# A helical minibinder against a cold-shock domain

The target was a protein containing a cold-shock domain (CSD), and the starting design was a 66-residue minibinder with three helices. All structures and outcomes described here are computed predictions, not laboratory measurements.

Target: MATVKGTVKWFNSRKGFGFINSEEGTDIFVHYTALSGRDDEYKTLNENDKVEFEIVEGQKGPQASNVVVTEKAPPNPYNSGGKRDFRF

Starting design: SSELKKLFKEMLEKAAEIFQELIKKLAKEGGMTKESQEKVMEELEKRLKENGYDYDEIMEKLEKES

Backbone model:
Amino acid sequence: MATVKGTVKWFNSRKGFGFINSEEGTDIFVHYTALSGRDDEYKTLNENDKVEFEIVEGQKGPQASNVVVTEKAPPNPYNSGGKRDFRF
Amino acid sequence: SSELKKLFKEMLEKAAEIFQELIKKLAKEGGMTKESQEKVMEELEKRLKENGYDYDEIMEKLEKES
Repeated sequence: MATVKGTVKWFNSRKGFGFINSEEGTDIFVHYTALSGRDDEYKTLNENDKVEFEIVEGQKGPQASNVVVTEKAPPNPYNSGGKRDFRF
Repeated sequence: SSELKKLFKEMLEKAAEIFQELIKKLAKEGGMTKESQEKVMEELEKRLKENGYDYDEIMEKLEKES
């Protein structure tokens, strides 16, 4: 039931899963169906979105549940731009 | 639909387990390379299939029901 904050580290919108880096330093698996909201709404995550979520402890390990995007990443995320990575 | 949703939940639990194992093996590499992401994704799906879960098939069935 505890709500945890984190940042989407990576998300593949085509497959619908990725992972969140929690503020406690753990990486948590997330599937798009864990996002809060109506089932008839398009749901996706973007790299660097700030999220709040619940960790559900299954028999085999934790996964994210009731994921809410609290702050969307900027329109030009550096993972898509590529230019941010050059040394010059 | 209820049976498919149960299968889906079982698959996600297995995926979360496999993900944790893969991350521990990668020694917490924080790099944002496409090669890292693709390797984790491919291995996750491969191990799911080895455990009896065809991710693409299950997702296709779920989308047909919605």

The binder lay across the aromatic face of the target's strands. Its first helix covered Phe19, Phe29 and His31 and passed close to Lys60. Its second met Trp10, Phe17 and Lys15, and its third reached Lys15, Phe17, His31 and Tyr32. Each round mutated the running best, initially this design.

## F8Q+L12K

Binder Phe8 rested against target His31 and Thr33, and binder Leu12 against target Phe29 and His31. Against the running best, F8Q+L12K was predicted to lose heavily on binding. The variant had no reliable placement, plausibly because polar side chains made poor covers for these rings.

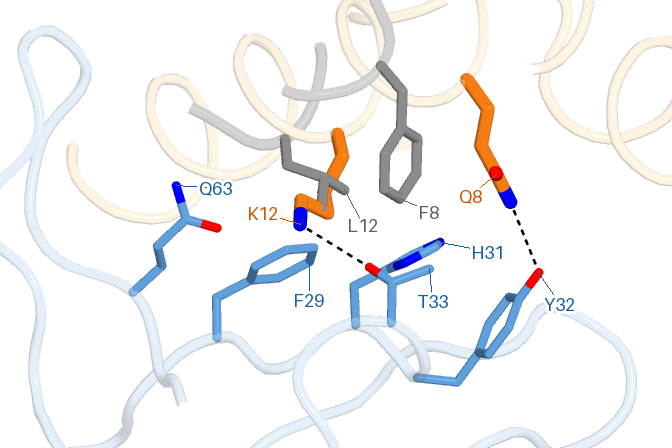
F8Q+L12K near target Phe29, His31 and Thr33, with old side chains gray, new ones orange and target residues blue. In every panel, a dashed line is a polar contact in that particular model; the text follows the consensus of the predictions, so the two can differ.

## E17Y+M32K

Binder Glu17 lay against target Lys60, while Met32, in a binder loop, had no lasting contact. Applied to the running best, E17Y+M32K was computed to be binding-neutral and was not kept. Tyr17 still met Lys60 and added a hydrogen bond between their backbones, with no evident benefit. Lys32 stayed clear of the target.

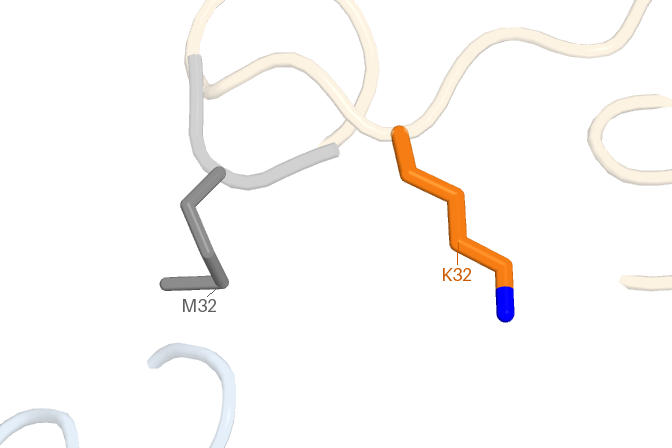
M32K, with the old binder laid onto the new pose and no target residue close enough to draw.

## F19Y+M41K

Binder Phe19 touched target Phe19, Asp27, Ile28 and Phe29, and binder Met41 touched target Trp10 and Phe17. By the model's reckoning, the F19Y+M41K variant was a much weaker binder than the running best. Its position was uncertain. Burying a hydroxyl or a charge among aromatic rings may have cost too much lost hydration.

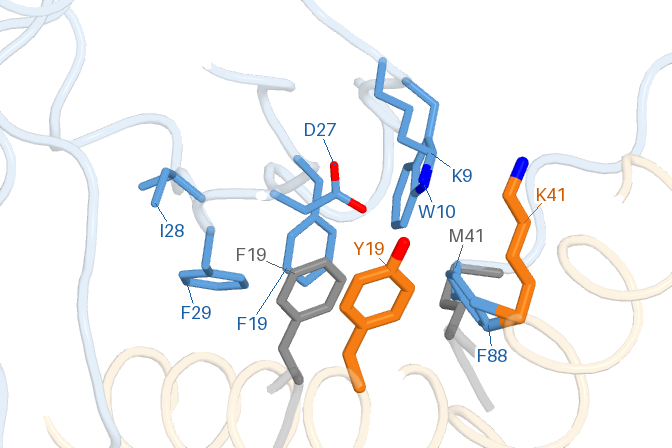
F19Y+M41K near target Trp10, Phe19, Asp27 and Phe29.

## E13R+Q20Y

Binder Glu13 grazed target Lys60 and Gln63. Binder Gln20 hydrogen-bonded to the backbone of target Asp27 and touched Pro62. In the prediction, E13R+Q20Y left the binder holding the target far less tightly. No dependable pose emerged. Arginine may have repelled Lys60, or tyrosine may have been too bulky beside Pro62.

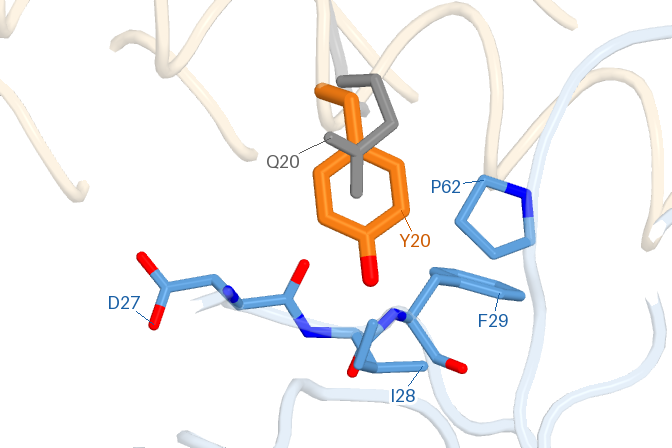
Q20Y near target Asp27 and Pro62, with the variant laid onto the earlier design's pose.

## F8L+F19M

Binder Phe8 covered target His31 and Thr33, and binder Phe19 sat among target Phe19, Asp27, Ile28 and Phe29. F8L+F19M, when placed in the running best, left predicted binding about where it was and was set aside.

Leu8 only brushed its partners, while Met19 settled against target Phe17 and Phe29. Binder Ile23 and Met32 newly reached target Phe19 and Trp10, respectively. Gains and losses may have cancelled.

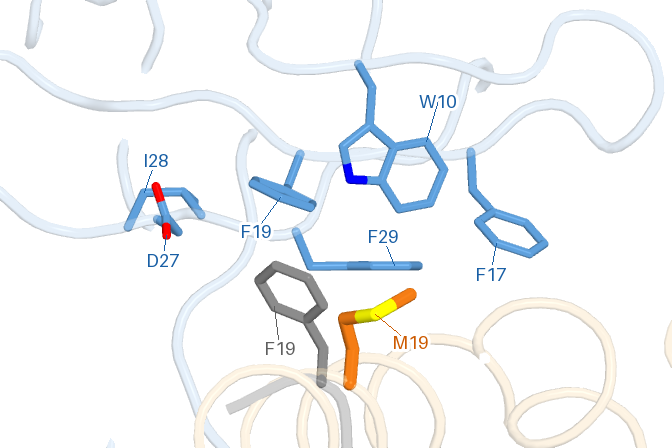
F19M near target Phe17, Phe19 and Phe29.

## A16H+G30Y

Binder Ala16 sat against target Phe29, and Gly30, in a binder loop, made no regular contact. Carrying A16H+G30Y, the binder was expected to bind far worse than the running best. It could not be placed reliably. Histidine may have overfilled the space over Phe29, or the loop may have needed glycine's flexibility.

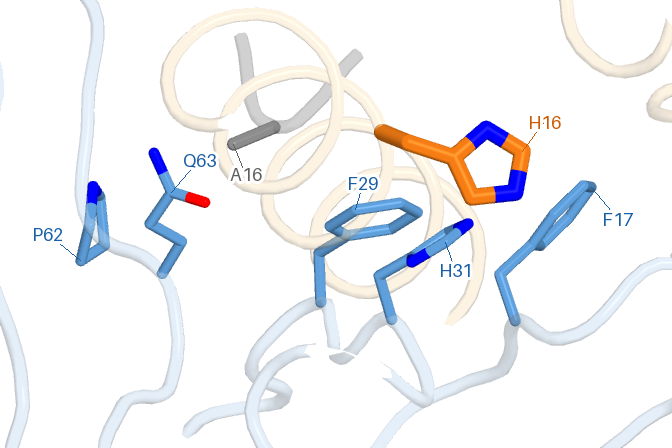
A16H near target Phe29, Pro62 and Gln63, with the variant laid onto the earlier design's pose.

## E13L+E45K

Binder Glu13 skimmed target Lys60 and Gln63, and binder Glu45 formed a salt bridge with target Lys15. Against the running best, E13L+E45K lost by a wide margin in predicted binding. The pose was undetermined. Two acids had gone from beside target lysines, and Lys45 would probably have repelled Lys15.

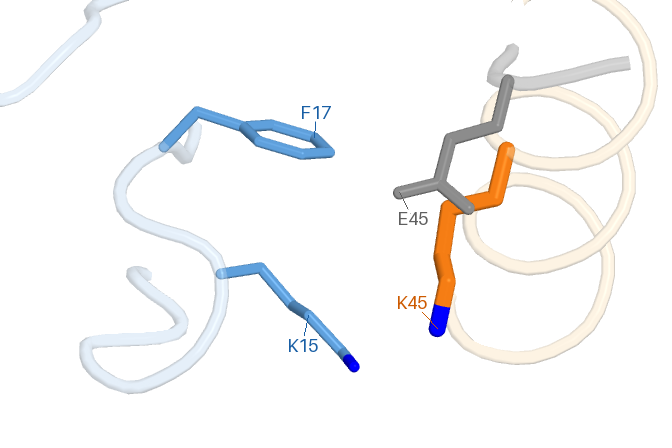
E45K near target Lys15 and Phe17.

## L12V+Y55R

Binder Leu12 touched target Phe29 and His31. Binder Tyr55 lay against target Lys15, Phe17 and His31, hydrogen-bonding to His31 and the Lys15 backbone. Applied to the running best, L12V+Y55R strongly disfavored modelled binding. No convincing complex formed. Arginine was unlikely to reproduce tyrosine's combination of ring and hydroxyl, and valine had less reach than leucine.

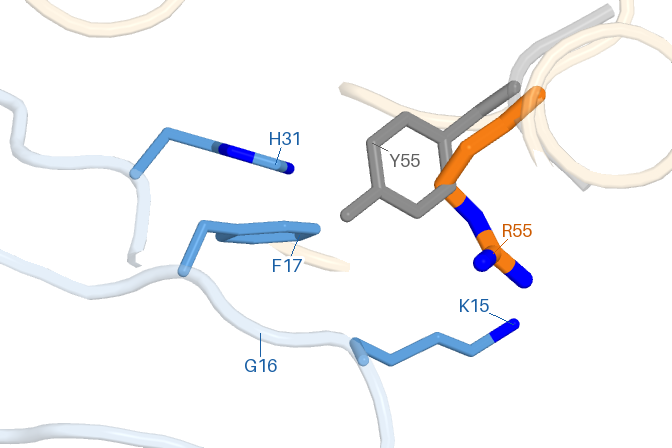
Y55R near target Lys15, Phe17 and His31, with the variant laid onto the earlier design's pose.

## Q37F+E45L

On the binder's second helix, Gln37 touched target Trp10, and Glu45 paired with target Lys15. By the model's reckoning, the Q37F+E45L variant was a stronger binder, and it became the running best.

Phe37 spread across target Lys9, Trp10 and Phe19. Leu45 gave up the salt bridge but met both Lys15 and Phe17, and binder Ala16 gained target Gln63. Broader nonpolar coverage probably outweighed an exposed charge pair, though neither mutation could be credited alone.

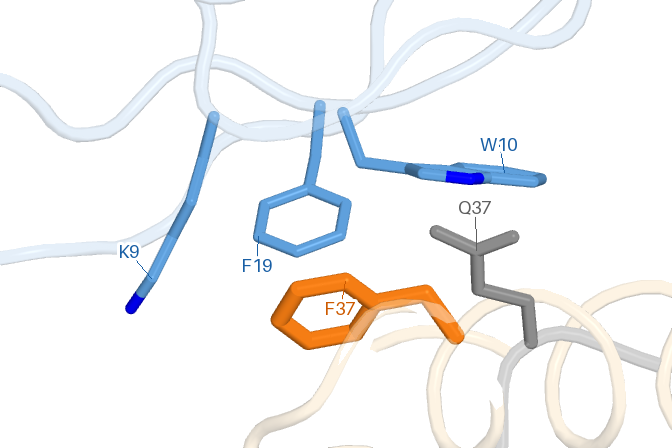
Q37F near target Lys9, Trp10 and Phe19.

## L12F+M59K

Binder Leu12 bordered target Phe29 and His31, and binder Met59 lay against target His31 and Tyr32. L12F+M59K was predicted to leave the binder attached far less tightly. With no trustworthy pose, the cause could only be inferred: crowding from phenylalanine, or a charge where methionine had covered rings.

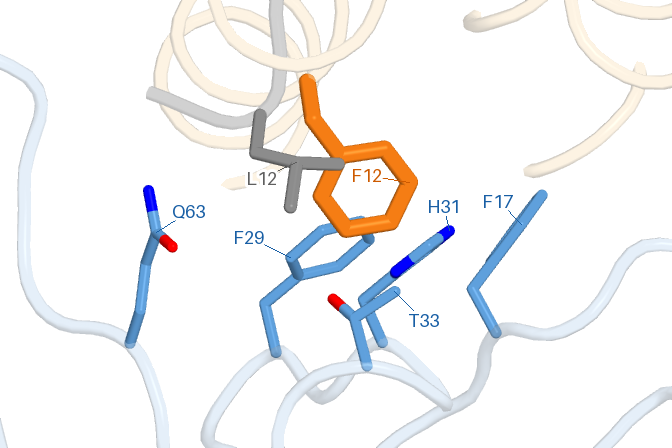
L12F near target Phe29, His31 and Thr33.

## E42D+K64R

Neither Glu42 nor Lys64 of the binder had a persistent target contact. E42D+K64R, when placed in the running best, left computed binding essentially unchanged and was not retained. Both replacements kept their charge and stayed off the interface, which probably explained the tie.

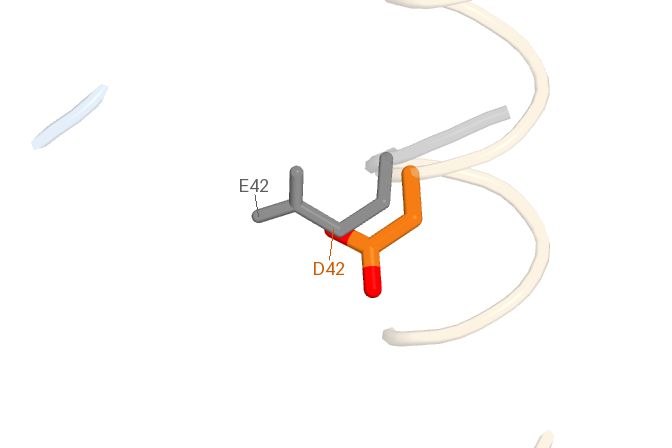
E42D, with no target residue close enough to draw.

## E17D+L45F

Binder Glu17 touched target Lys60, and binder Leu45 touched target Lys15 and Phe17. Carrying E17D+L45F, the binder was predicted to bind much worse than the running best. Its placement was unresolved. Phenylalanine may have been too large at position 45, or aspartate, which suits helices poorly, may have unsettled the first helix.

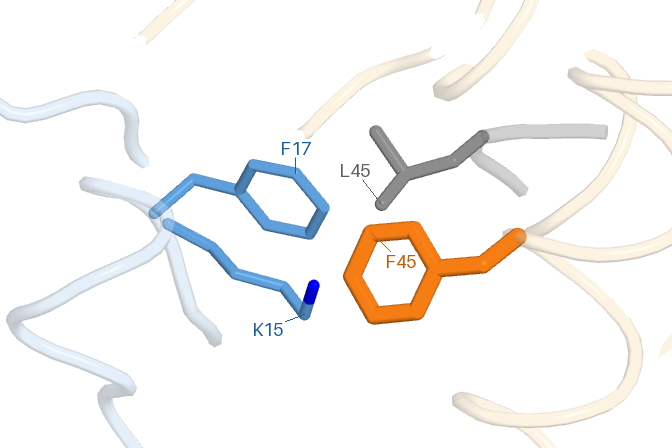
L45F near target Lys15 and Phe17.

## E13R+A16L

Binder Glu13 lightly touched target Lys60 and Gln63, while binder Ala16 fitted against target Phe29 and Gln63. Against the running best, E13R+A16L lost badly on computed binding. No pose was credible. Each mutation echoed an earlier suspect: positive charge near Lys60, and bulk over Phe29.

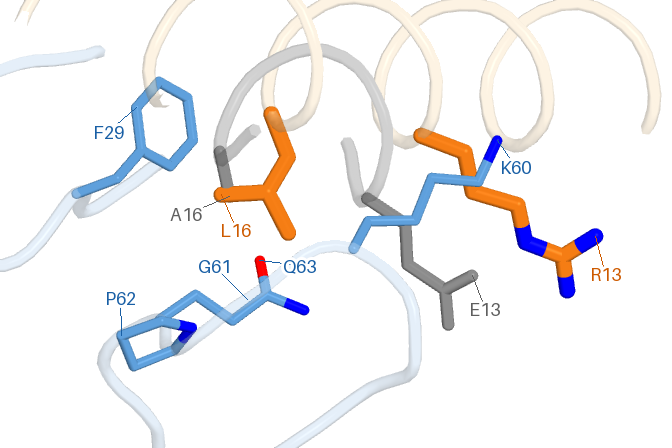
E13R+A16L near target Phe29, Lys60 and Gln63.

## F8Y+E63W

Binder Phe8 contacted target His31 and Thr33, and binder Glu63 just reached target Tyr32. Applied to the running best, F8Y+E63W disfavored predicted binding.

Tyr8 hydrogen-bonded to Thr33 but left His31, Trp63 found no stable partner, and binder Leu12 lost target Phe29. The new hydrogen bond apparently did not repay the lost packing.

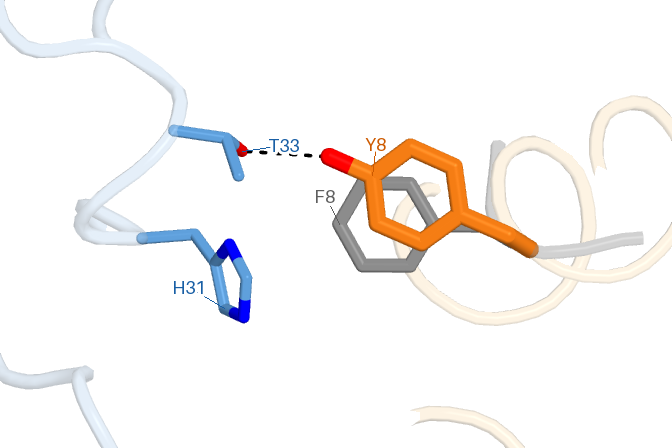
F8Y near target His31 and Thr33.

## L12I+A16R+L45F+E63R

Binder Leu12 and Ala16 shared target Phe29 and touched His31 and Gln63, respectively. Binder Leu45 met target Lys15 and Phe17, and binder Glu63 grazed target Tyr32. By the model's reckoning, the L12I+A16R+L45F+E63R variant was a far weaker binder than the running best. It lacked a reliable pose. Crowding at 16 or 45 was again plausible, but the mutations could not be separated.

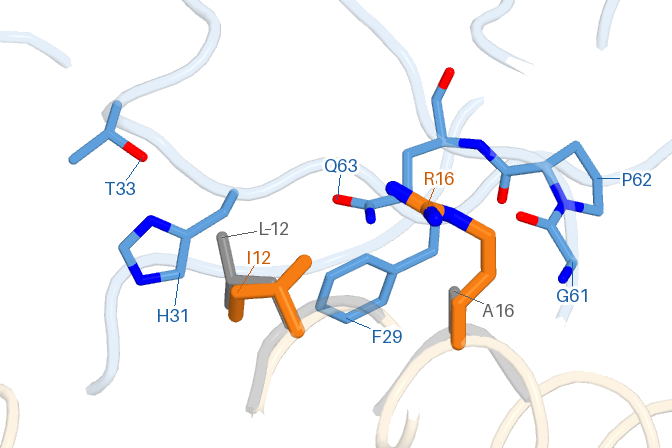
L12I+A16R near target Phe29, His31 and Gln63, with the variant laid onto the earlier design's pose.

## L12A+F37L

Binder Leu12 covered target Phe29 and His31, and binder Phe37 covered target Lys9, Trp10 and Phe19. As modelled, L12A+F37L left the binder gripping the target much less tightly. No settled arrangement was found. Both side chains shrank, probably leaving aromatic surface uncovered at separate sites.

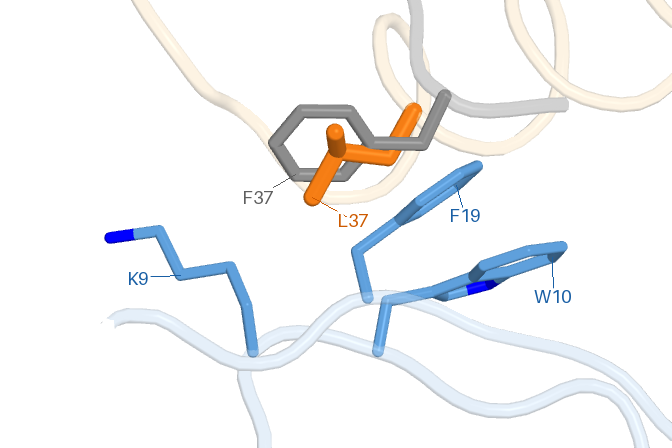
F37L near target Lys9, Trp10 and Phe19.

## K14E+F19M+A27E+T33S

Binder Lys14 sat near the like charge of target Lys60, and binder Phe19 touched target Phe19, Asp27 and Phe29. Binder Ala27 and Thr33 had no lasting contacts. K14E+F19M+A27E+T33S, when placed in the running best, favorably shifted predicted binding, and all four mutations were carried forward.

Glu14 formed a salt bridge with Lys60. Met19 met target Phe17 and Phe29, binder Ile23 reached target Phe19, and Ser33 remained out of contact. On the other hand, Glu27 approached the like-charged target Asp27, and binder Gln20 lost its hydrogen bond. Turning repulsion into attraction at Lys60 was a likely contributor, though it was never tested alone.

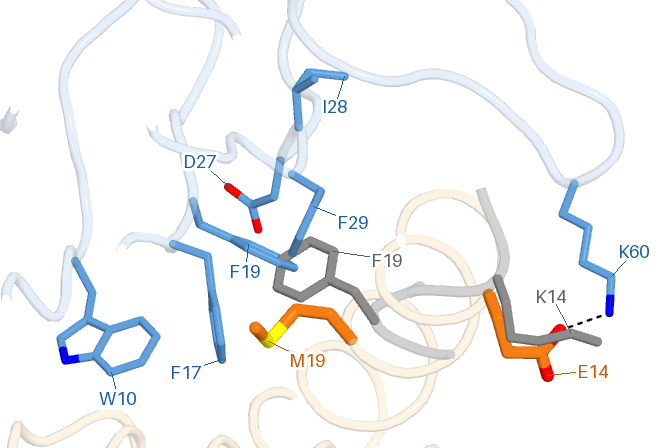
K14E+F19M near target Phe17, Phe29 and Lys60.

## Q20T+L62Y

Binder Gln20 now only skimmed target Asp27 and Pro62, and binder Leu62 had no consistent partner. Carrying Q20T+L62Y, the binder was computed to bind better, and it took over as the running best.

Thr20 made no steady contact, and Tyr62 brushed target Thr33. Binder Glu63 gained a hydrogen bond to target Tyr32, while binder Leu12 slipped off target Phe29. These modest shifts did not clearly explain the gain.

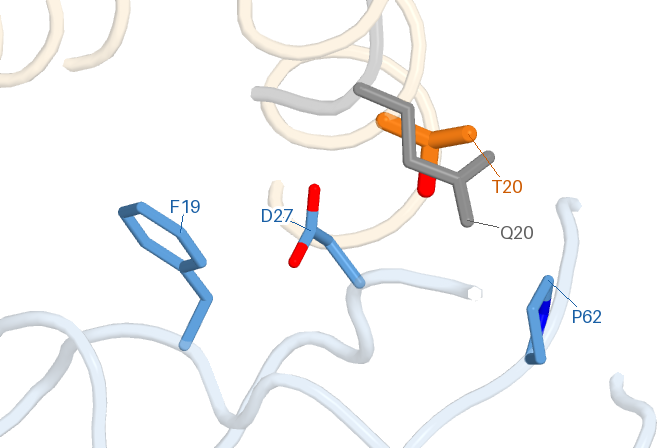
Q20T near target Phe19, Asp27 and Pro62.

## E13D+I23T+F37R+E60A

Binder Glu13 touched target Lys60, binder Ile23 met target Phe19 and Asp27, and binder Phe37 covered target Lys9, Trp10 and Phe19. Binder Glu60 was away from the interface. Against the running best, E13D+I23T+F37R+E60A was predicted to lose heavily on binding.

Asp13 kept Lys60 and hydrogen-bonded to target Gln63. Arg37 and binder Glu27 formed salt bridges with target Glu47 and Lys9, respectively, and binder Met19 gained target Trp10 and Phe19. However, Arg37 kept only Trp10 of its old partners, Thr23 kept only Phe19, and binder Leu45 lost target Phe17. Ala60 touched nothing. The added contacts seemingly could not replace the lost nonpolar fit.

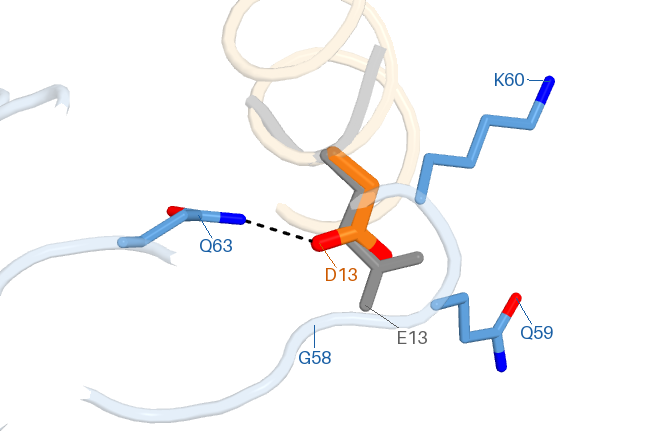
E13D near target Lys60 and Gln63.

## What the target wants from a binder

The best design came from the Q20T+L62Y round and carried K14E+F19M+Q20T+A27E+T33S+Q37F+E45L+L62Y. It was predicted to bind far better than the start, with a confidently modelled interface.

Final design: SSELKKLFKEMLEEAAEIMTELIKKLEKEGGMSKESFEKVMEELLKRLKENGYDYDEIMEKYEKES

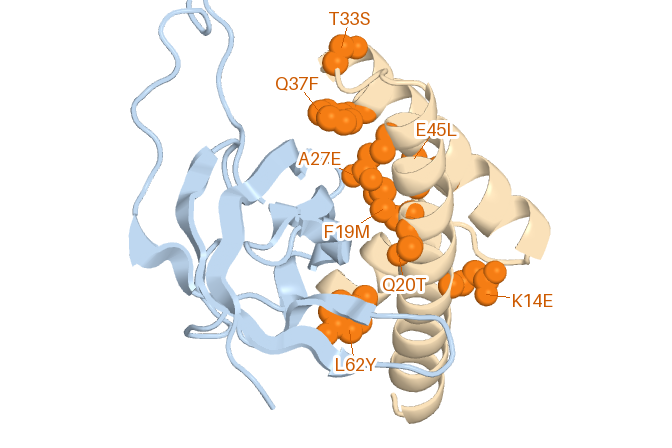
The final complex, with the target pale blue, the binder pale orange and side chains that differ from the start as orange spheres.

Because mutations came in groups, preferences at single positions remain inferences. Above all, the predictions favored closely fitted nonpolar cover for the target's aromatic face. Binder Phe37, Met41, Leu44 and Leu45 covered the patch around target Trp10 and Phe17, while binder Met19 and Ile23 continued across target Phe29 and Phe19. Binder Phe8, Leu12, Tyr55 and Met59 surrounded target His31, with Tyr55 also supplying hydrogen bonds.

Size appeared to matter as much as chemistry. The predictions favored small residues against target Phe29, as with binder Ala15 and Ala16. Every variant that enlarged Ala16, replaced Leu12 or put phenylalanine at binder position 45 fared far worse.

At the rim, the predictions favored acids facing lysines: binder Glu13, Glu14 and Glu17 around target Lys60, and binder Asp56 beside target Lys15. They disfavored positive charges near those lysines, charged replacements within the aromatic contact, and trading nonpolar packing for an extra hydrogen bond or salt bridge.